Nanobody substitutions against a winged helix DNA-binding protein

An aspartate on a target helix sat at the centre of this site, contacted by four side chains of the starting nanobody. The target was a winged helix DNA-binding protein from Longibaculum muris, possibly just one domain of it. All structures and outcomes here were computed, and none was tested experimentally.

Target: MTENKTLSNLSSVFDSATRIQIMASLTVSPLTYAQLKKICQVTDGKLFRHIDKLIEEGFIEFEKERNDDIKYKRHTIYQLTETGRDTFQQFMKLLMESMI

Starting nanobody: QVQLVESGGGSVQAGGSLRLSCAASGYTDSIYAMAWFRQAPGKGDERVAVIYTRLGFSNYADSVKGRFTISQDNAKNTVYLQMNSLKPEDTALYYCASRDRPGRADKYDNWGQGTQVTVSS

This is the structural model for those sequences.
């Protein structure tokens, strides 16, 4: 079978425009929750769900506040993990290779 | 637990090649990714290559891209680093690491002791 099974394996995480937008934005720099919300233009409920998915996959992480966790909304800073950066780069590479 | 043992280090002249091996043993079914790191004297650690065994792809540091190749054997218990066109700047302690879990902060769970690579001009 083809070497492009990796794109199929990645598609369940990157089949959401919002998750792609989160990953692409974080490639540039770490961002706060408020910044991601402005960029993605979705409800808190939807954004929280997408962030949780990316954290579960190990693609993004947040700086833990002394008193709160991921629910500390406005100034919580997110960044790509090493795995997230590598995986998104691979996704973009495979997408480009699928172009005619 | 996973144990990692490196081999294949040594001395070589600039322009030469070496092949490092990292043999994994123990509970190897849990391995998500394996990577090669290097530490030169007085410098911080640098990840030179990673292979994501579950996802099926590899990535490289810009400093080694095109010269180094990470690969894995069919049993997926040994990872190799083929180092070509070696430069004196590649002189370092090379060590492998493995990551067992995808769903947490990006940390490596197991580390080898390292194998020295020395590239003389």
């Amino acid at each position: 079978m083809t070497e492009n099974k990796t794109l199929s394996n990645l598609s369940s995480v990157f089949d959401s425009a919002t998750r792609i937008q989160i990953m692409a934005s974080l490639t540039v720099s770490p961002l706060t929750y408020a910044q991601l919300k402005k960029i993605c233009q979705v409800t808190d409920g939807k954004l929280f769900r997408h962030i949780d998915k990316l954290i579960e996959e190990g693609f993004i992480e947040f700086e833990k506040e002394r008193n709160d966790d991921i629910k500390y909304k406005r100034h919580t800073i997110y960044q790509l993990t090493e795995t997230g950066r590598d995986t998104f780069q691979q996704f973009m590479k495979l997408l480009m290779e699928s172009m005619i | 637990q996973v144990q990692l043992v490196e081999s294949g280090g040594g001395s070589v002249q600039a322009g030469g090649s070496l092949r490092l091996s990292c043999a994994a043993s123990g509970y190897t079914d849990s391995i998500y990714a394996m990577a090669w790191f290097r530490q030169a004297p007085g410098k911080g650690d640098e990840r030179v290559a990673v292979i994501y065994t579950r996802l099926g792809f590899s990535n490289y540091a810009d400093s080694v891209k095109g010269r180094f190749t990470i690969s894995q054997d069919n049993a997926k218990n040994t990872v190799y680093l083929q180092m070509n066109s070696l430069k004196p700047e590649d002189t370092a302690l090379y060590y492998c690491a493995s990551r067992d879990r995808p769903g947490r902060a990006d940390k490596y769970d197991n580390w080898g002791q390292g194998t020295q690579v020395t590239v003389s001009s």

Numbering is sequential along each chain, with no antibody scheme. That target aspartate, Asp86, met the nanobody's Arg47, Tyr52, Phe57 and Asn59, while Arg47, Asp106 and Tyr108 surrounded the target's Glu82. Below, substituted residues always belong to the nanobody, and the partners they touch to the target.

The first trial, Arg99→Lys/Ala105→Asn in CDR3, improved predicted affinity over the start. Arg99 had only grazed Thr83, whereas lysine hydrogen-bonded to it and formed a salt bridge with Glu82. Position 105 gave up a faint contact with Glu61, so the better-placed positive charge was the likelier cause. This variant became the current lead.

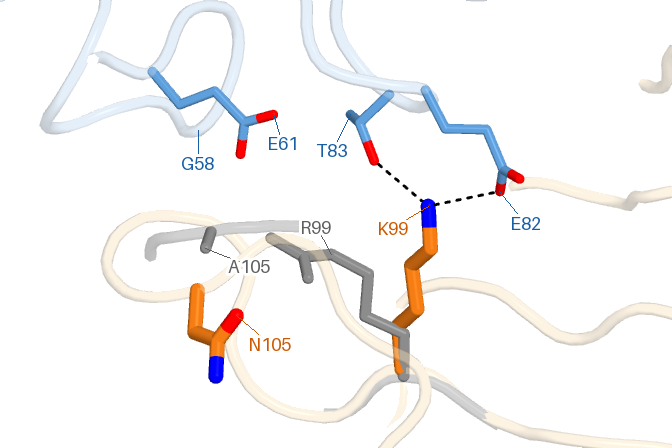
Arg99→Lys/Ala105→Asn near target Glu61, Glu82 and Thr83, with old side chains gray, new ones orange and target residues blue. Only one of the repeated predictions is pictured each time, with dashes for its possible hydrogen bonds; the text goes by what most predictions agree on, which may be fewer bonds.

The model suggested that Lys99→Trp/Asp106→Lys severely hindered recognition, and it gave no reliable pose. Tryptophan could not replace the salt bridge to Glu82. Asp106 had accepted hydrogen bonds from the backbone of Glu82 and Thr83, a job that lysine's side chain, a donor, cannot do.

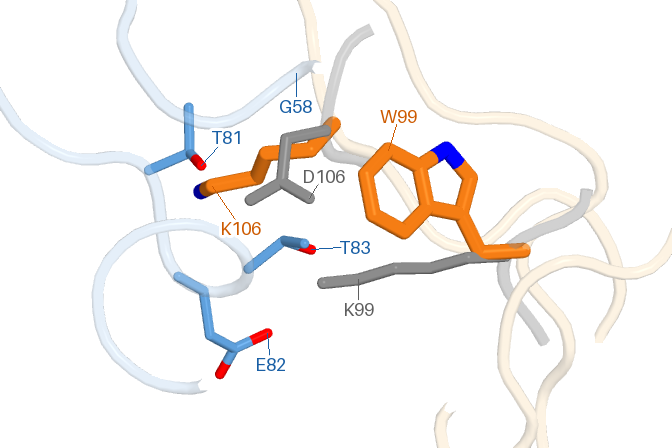
Lys99→Trp/Asp106→Lys beside target Thr81, Glu82 and Thr83.

The Pro102→Tyr/Asp106→Asn variant was predicted to associate far less readily than the current lead. The pose shifted, leaving Asn106 brushing Phe62, while Tyr102 lost proline's light touch on Glu57 and Gly58. A carboxylate may suit the backbone NH groups at the start of the Glu82 helix better than an amide, though losing proline's rigidity could also have mattered.

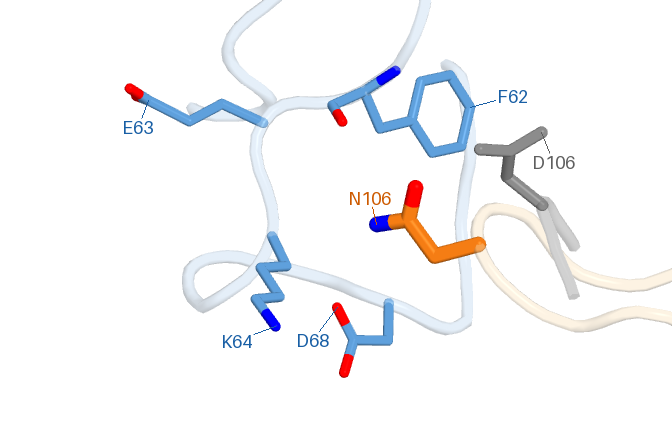
Asp106→Asn near target Phe62 and Lys64, with the old binder laid onto the new pose.

For Tyr32→Leu/Phe57→Ser, predicted affinity fell steeply, with no dependable pose. Tyr32 in CDR1 had rested on Thr83, and Phe57 in CDR2 had covered Asp86, Thr87 and Gln90. Removing both rings probably cost too much packing.

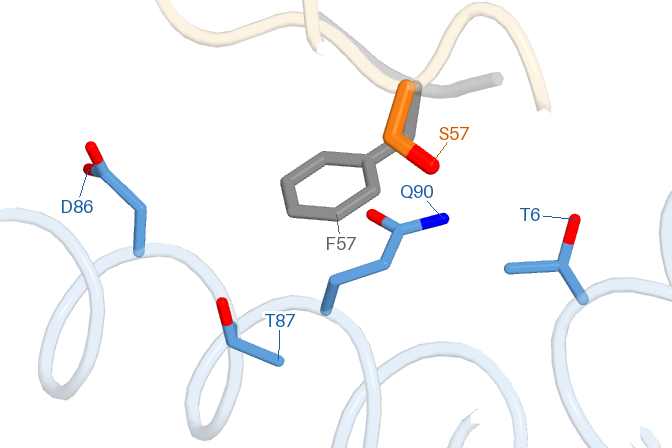
Phe57→Ser by target Asp86, Thr87 and Gln90, laid onto the earlier pose.

In the model, Val50→Tyr/Asn59→Arg badly impaired recognition and left the pose uncertain. Val50 had just reached Asp86, and Asn59 had hydrogen-bonded to Asp86 and Gln89. Arginine looked attractive for an acidic surface, but two larger side chains may have overcrowded it.

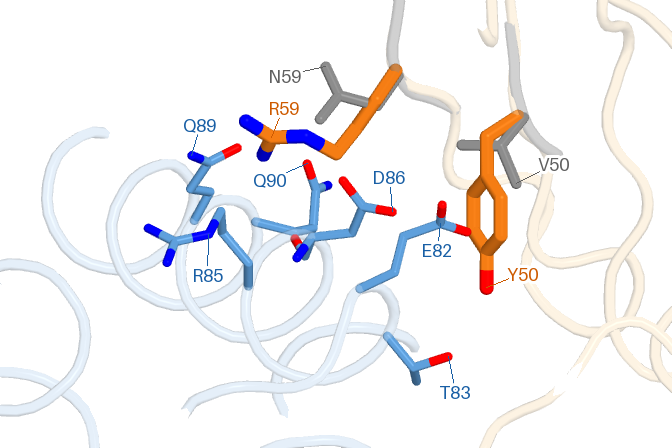
Val50→Tyr/Asn59→Arg around target Asp86 and Gln89, laid onto the earlier pose.

With Tyr32→Phe/Tyr52→Arg, the nanobody was expected to bind much less readily, and no convincing pose emerged. Tyr52 had packed against Thr83 and Asp86 while hydrogen-bonding to the latter. Flexible arginine plausibly could not do both, whereas position 32 lost only a hydroxyl.

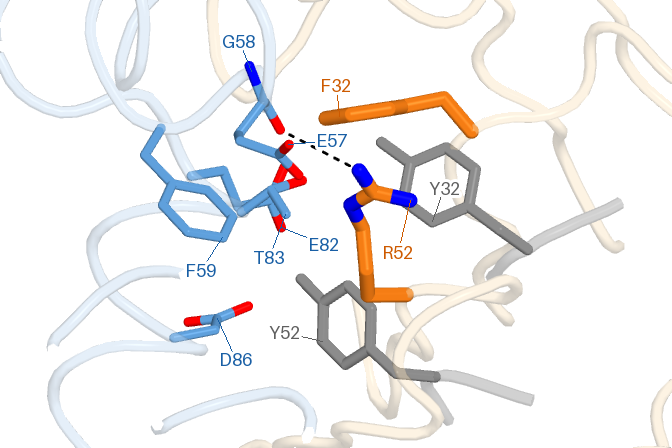
Tyr32→Phe/Tyr52→Arg near target Thr83 and Asp86.

Val50→Ile/Leu55→Pro/Gly56→Met, all in CDR2, raised predicted affinity. Gly56 had made no steady contact, but Met56 lay along Met1, Thr2 and Glu3 and formed a backbone-to-backbone hydrogen bond with Asn4. Pro55 gave up leucine's backbone hydrogen bond with Thr6, kept Leu10 and added Asn4. Ile50 remained marginal, Phe57 gained Leu10, and Lys99 lost its bond to Thr83. The wider grip on the target's N-terminus probably explained the gain, and all three substitutions were carried forward.

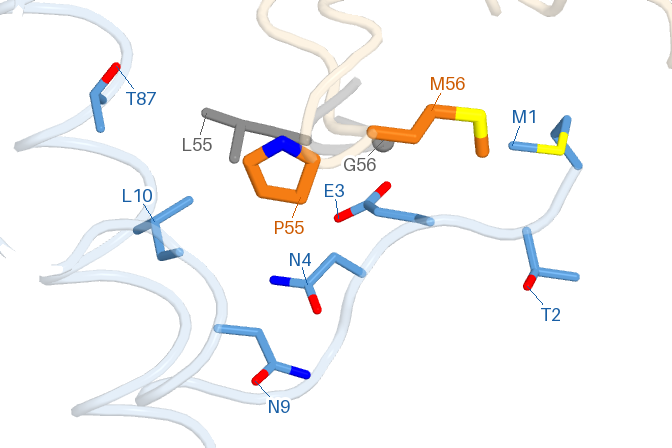
Leu55→Pro/Gly56→Met against target Met1 through Asn4 and Leu10.

The prediction for Phe57→Tyr/Asn105→Ala was much poorer recognition. Tyrosine added a hydrogen bond to Thr87 but lost phenylalanine's packing on Glu3 and Asp86, and Met56 also let go of Glu3. Position 105 skimmed Glu61 either way, so I suspect the hydroxyl disturbed a close fit.

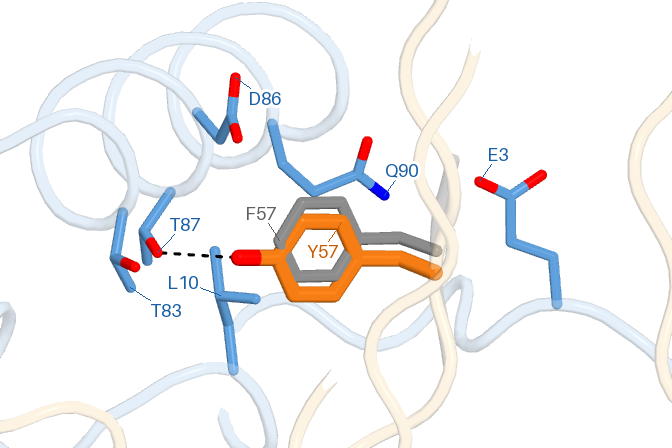
Phe57→Tyr among target Glu3, Leu10, Asp86, Thr87 and Gln90.

The Tyr32→Phe/Asp100→Val variant was modelled as associating more readily than the current lead, and replaced it. Phe32 touched Thr83 less than tyrosine had, and neither residue at 100 made steady contact, so direct contacts did not explain the result. Lys99 and Asp106 both gained hydrogen bonds to Thr83, perhaps because CDR3 settled differently. Tolerance of Phe32 here also cast suspicion on Arg52 in the earlier pairing.

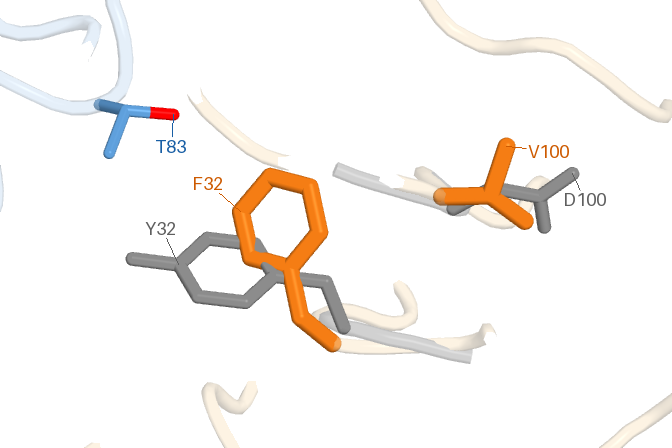
Tyr32→Phe/Asp100→Val with target Thr83.

Phe57→Met/Asn105→Leu brought a large decline in predicted affinity and no trustworthy pose. Asn105 had been peripheral, near Glu61 and Lys64, while Phe57 had spanned Glu3, Leu10, Asp86, Thr87 and Gln90. Methionine kept the hydrophobicity but presumably lacked the flat shape needed.

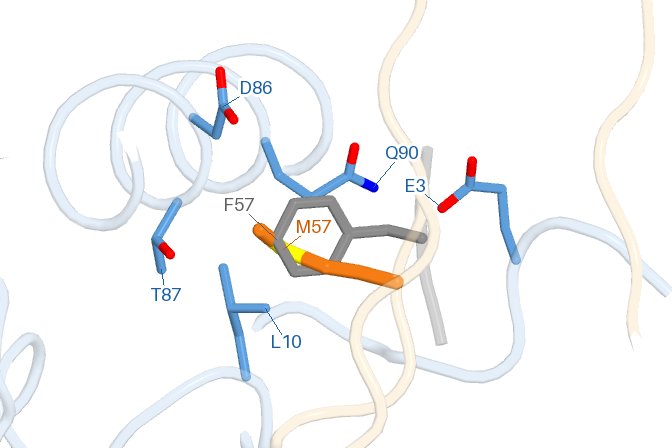
Phe57→Met among target Glu3, Leu10, Asp86, Thr87 and Gln90.

The model indicated that Ile50→Asn/Phe57→Ser greatly weakened recognition. Asn50 turned faint contacts with Glu82 and Asp86 into hydrogen bonds, but Ser57 retained only a trace of contact with Glu3. Pro55 and Met56 lost their hold on Asn4, and Asn59 its bond to Asp86. The new polar bonds apparently could not repay those losses.

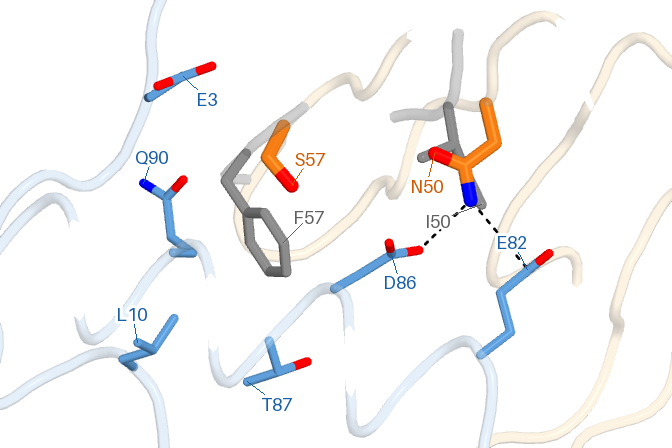
Ile50→Asn/Phe57→Ser near target Glu3, Glu82 and Asp86.

With Pro55→Ala/Met56→Gly/Phe57→Tyr, association was predicted to be far poorer, and the pose was unresolved. This stripped side chains that had packed on Met1 through Asn4 and Leu10 and repeated the tyrosine at 57, so the blame could not be divided.

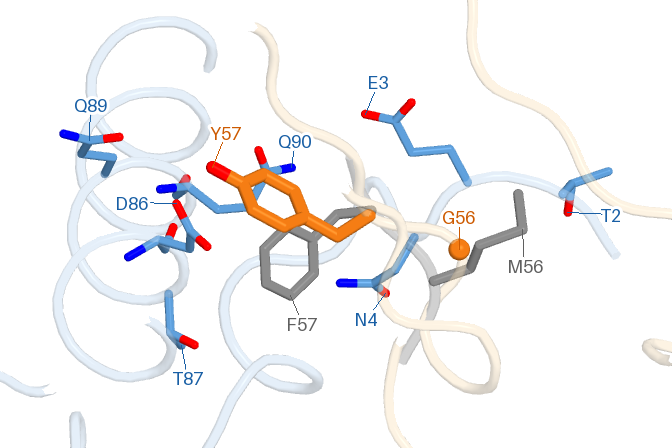
Met56→Gly/Phe57→Tyr near target Glu3, Asn4 and Thr87, laid onto the earlier pose.

For Tyr52→Trp/Pro55→Ile, computed affinity dropped sharply, without a credible pose. Tryptophan lacked the hydroxyl suited to Asp86, and isoleucine may have loosened the turn that had rested on Asn4 and Leu10.

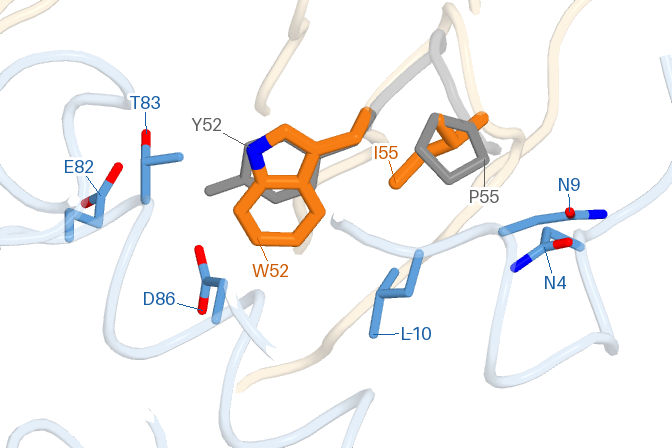
Tyr52→Trp/Pro55→Ile by target Asn4, Leu10, Thr83 and Asp86.

Our model suggested that Asn59→Asp/Lys99→Met strongly hindered recognition. Asp59 exchanged hydrogen bonds with Asp86 and Gln89 for a like charge beside Asp86. Met99 lost the Glu82 salt bridge and the Thr83 hydrogen bond. Both changes made the nanobody more negative against an acidic helix, which likely outweighed new packing by Phe32 and Pro102.

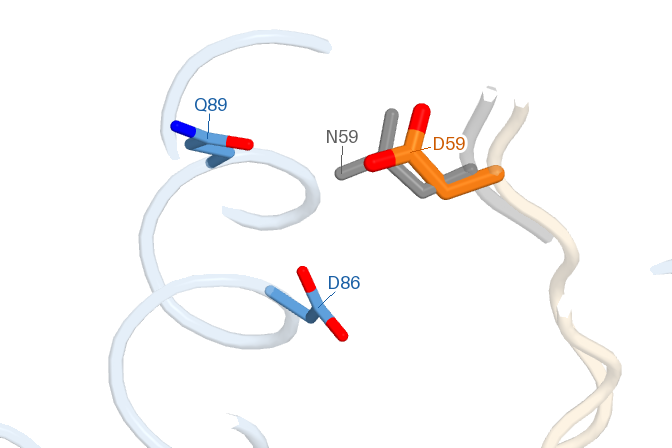
Asn59→Asp next to target Asp86 and Gln89.

The Ile50→Trp/Lys99→Asp variant was expected to associate far less readily. Trp50 gained a hydrogen bond to Asp86, but Asp99 held no steady contact, consistent with repulsion from Glu82. Arg47 also lost its salt bridge to Asp86 and Asn59 its bond to Gln89, possibly displaced by the bulky indole.

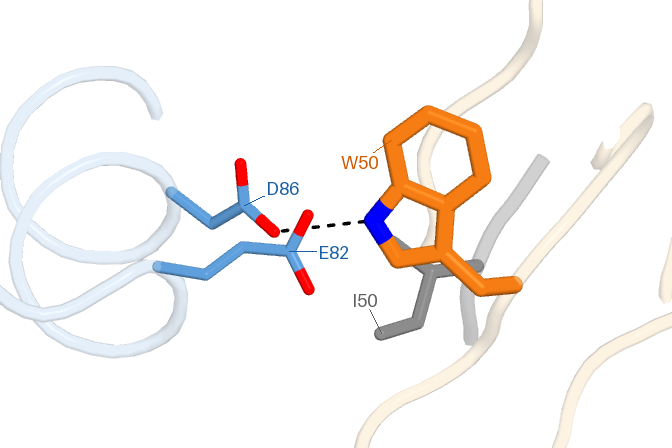
Ile50→Trp beside target Glu82 and Asp86.

Thr53→Tyr/Pro55→Thr/Asn59→Gln lowered predicted affinity substantially. Tyr53 lost a slight contact with Met1, Thr55 kept Leu10 but not Asn4, and the longer Gln59 bonded to the backbone of Asp86 while losing Gln89. Met56 came off the first three target residues, suggesting that its packing depended on the loop's shape.

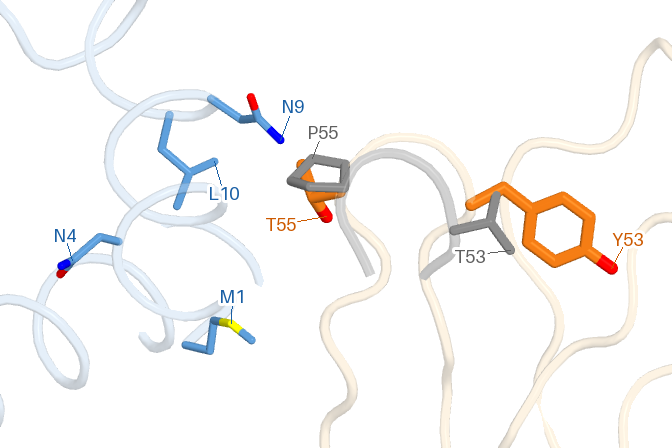
Thr53→Tyr/Pro55→Thr near target Met1, Asn4 and Leu10.

In the model, Pro55→Arg/Gly103→Gln hindered recognition, though less drastically. Arg55 kept Leu10 and reached the target's Phe59 and Glu57, forming a salt bridge with the latter, but abandoned Asn4. Gln103 lost glycine's glancing contacts with target residues 55 to 58. Met56 left Glu3 and framework Asn74 left Met1, so a looser N-terminal grip may have offset the new salt bridge.

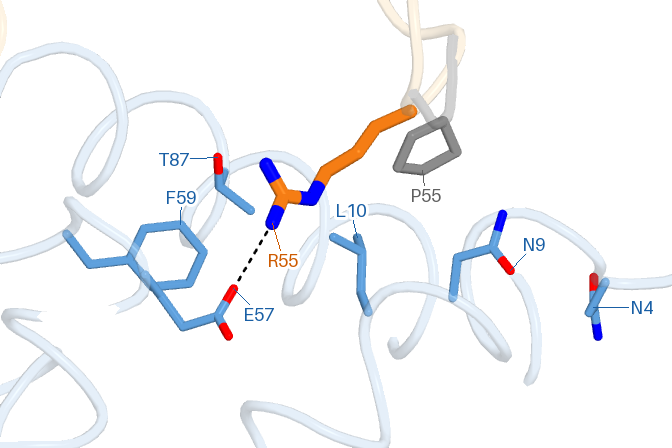
Pro55→Arg near target Asn4, Leu10, Glu57 and Phe59.

The Ser58→Met/Tyr108→Asn variant was predicted to associate less readily than the current lead. Met58 packed on Glu3, which serine had only brushed, but Asn108 seemed too short to keep tyrosine's packing and hydrogen bond with Glu82. Lys99 also lost its bond to Thr83.

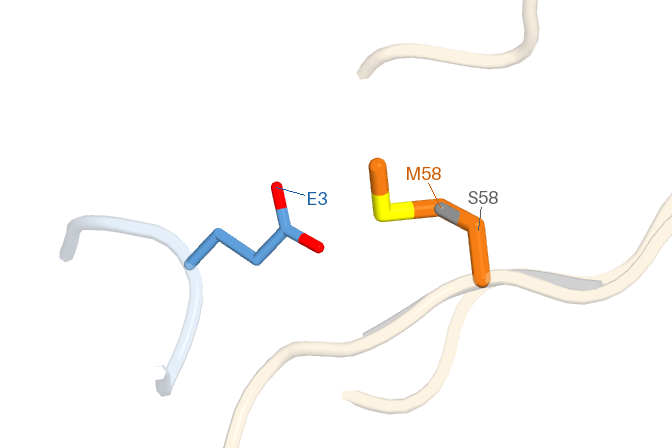
Ser58→Met beside target Glu3.

The best design overall carried Tyr32→Phe/Val50→Ile/Leu55→Pro/Gly56→Met/Arg99→Lys/Asp100→Val/Ala105→Asn. It was predicted to bind far better than the start, with a confidently modelled interface.

Final nanobody: QVQLVESGGGSVQAGGSLRLSCAASGYTDSIFAMAWFRQAPGKGDERVAIIYTRPMFSNYADSVKGRFTISQDNAKNTVYLQMNSLKPEDTALYYCASKVRPGRNDKYDNWGQGTQVTVSS

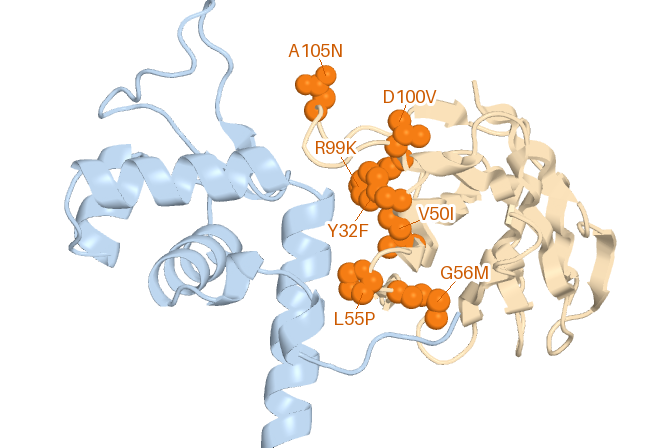
The final complex, with the target pale blue, the binder pale orange and side chains differing from the start as orange spheres.

Since substitutions always came in groups, the preferences at single positions remain inferences. On the target's acidic helix, the predictions favored positive charges from the nanobody's Arg47 and Lys99, tyrosines at 52 and 108 that both pack and hydrogen-bond, and a short neutral amide at 59. Asp106 was the useful acid, accepting backbone hydrogen bonds despite lying near the target's Glu82. At the target's N-terminus they favored a rigid Pro55 and a long hydrophobic Met56, with Phe57 bridging from there to the helix.

The predictions argued against acids at 59 or 99, large aromatics at 50, and replacing Tyr52, Phe57 or Asp106. They also disfavored picking up a new hydrogen bond or salt bridge when existing packing was the price.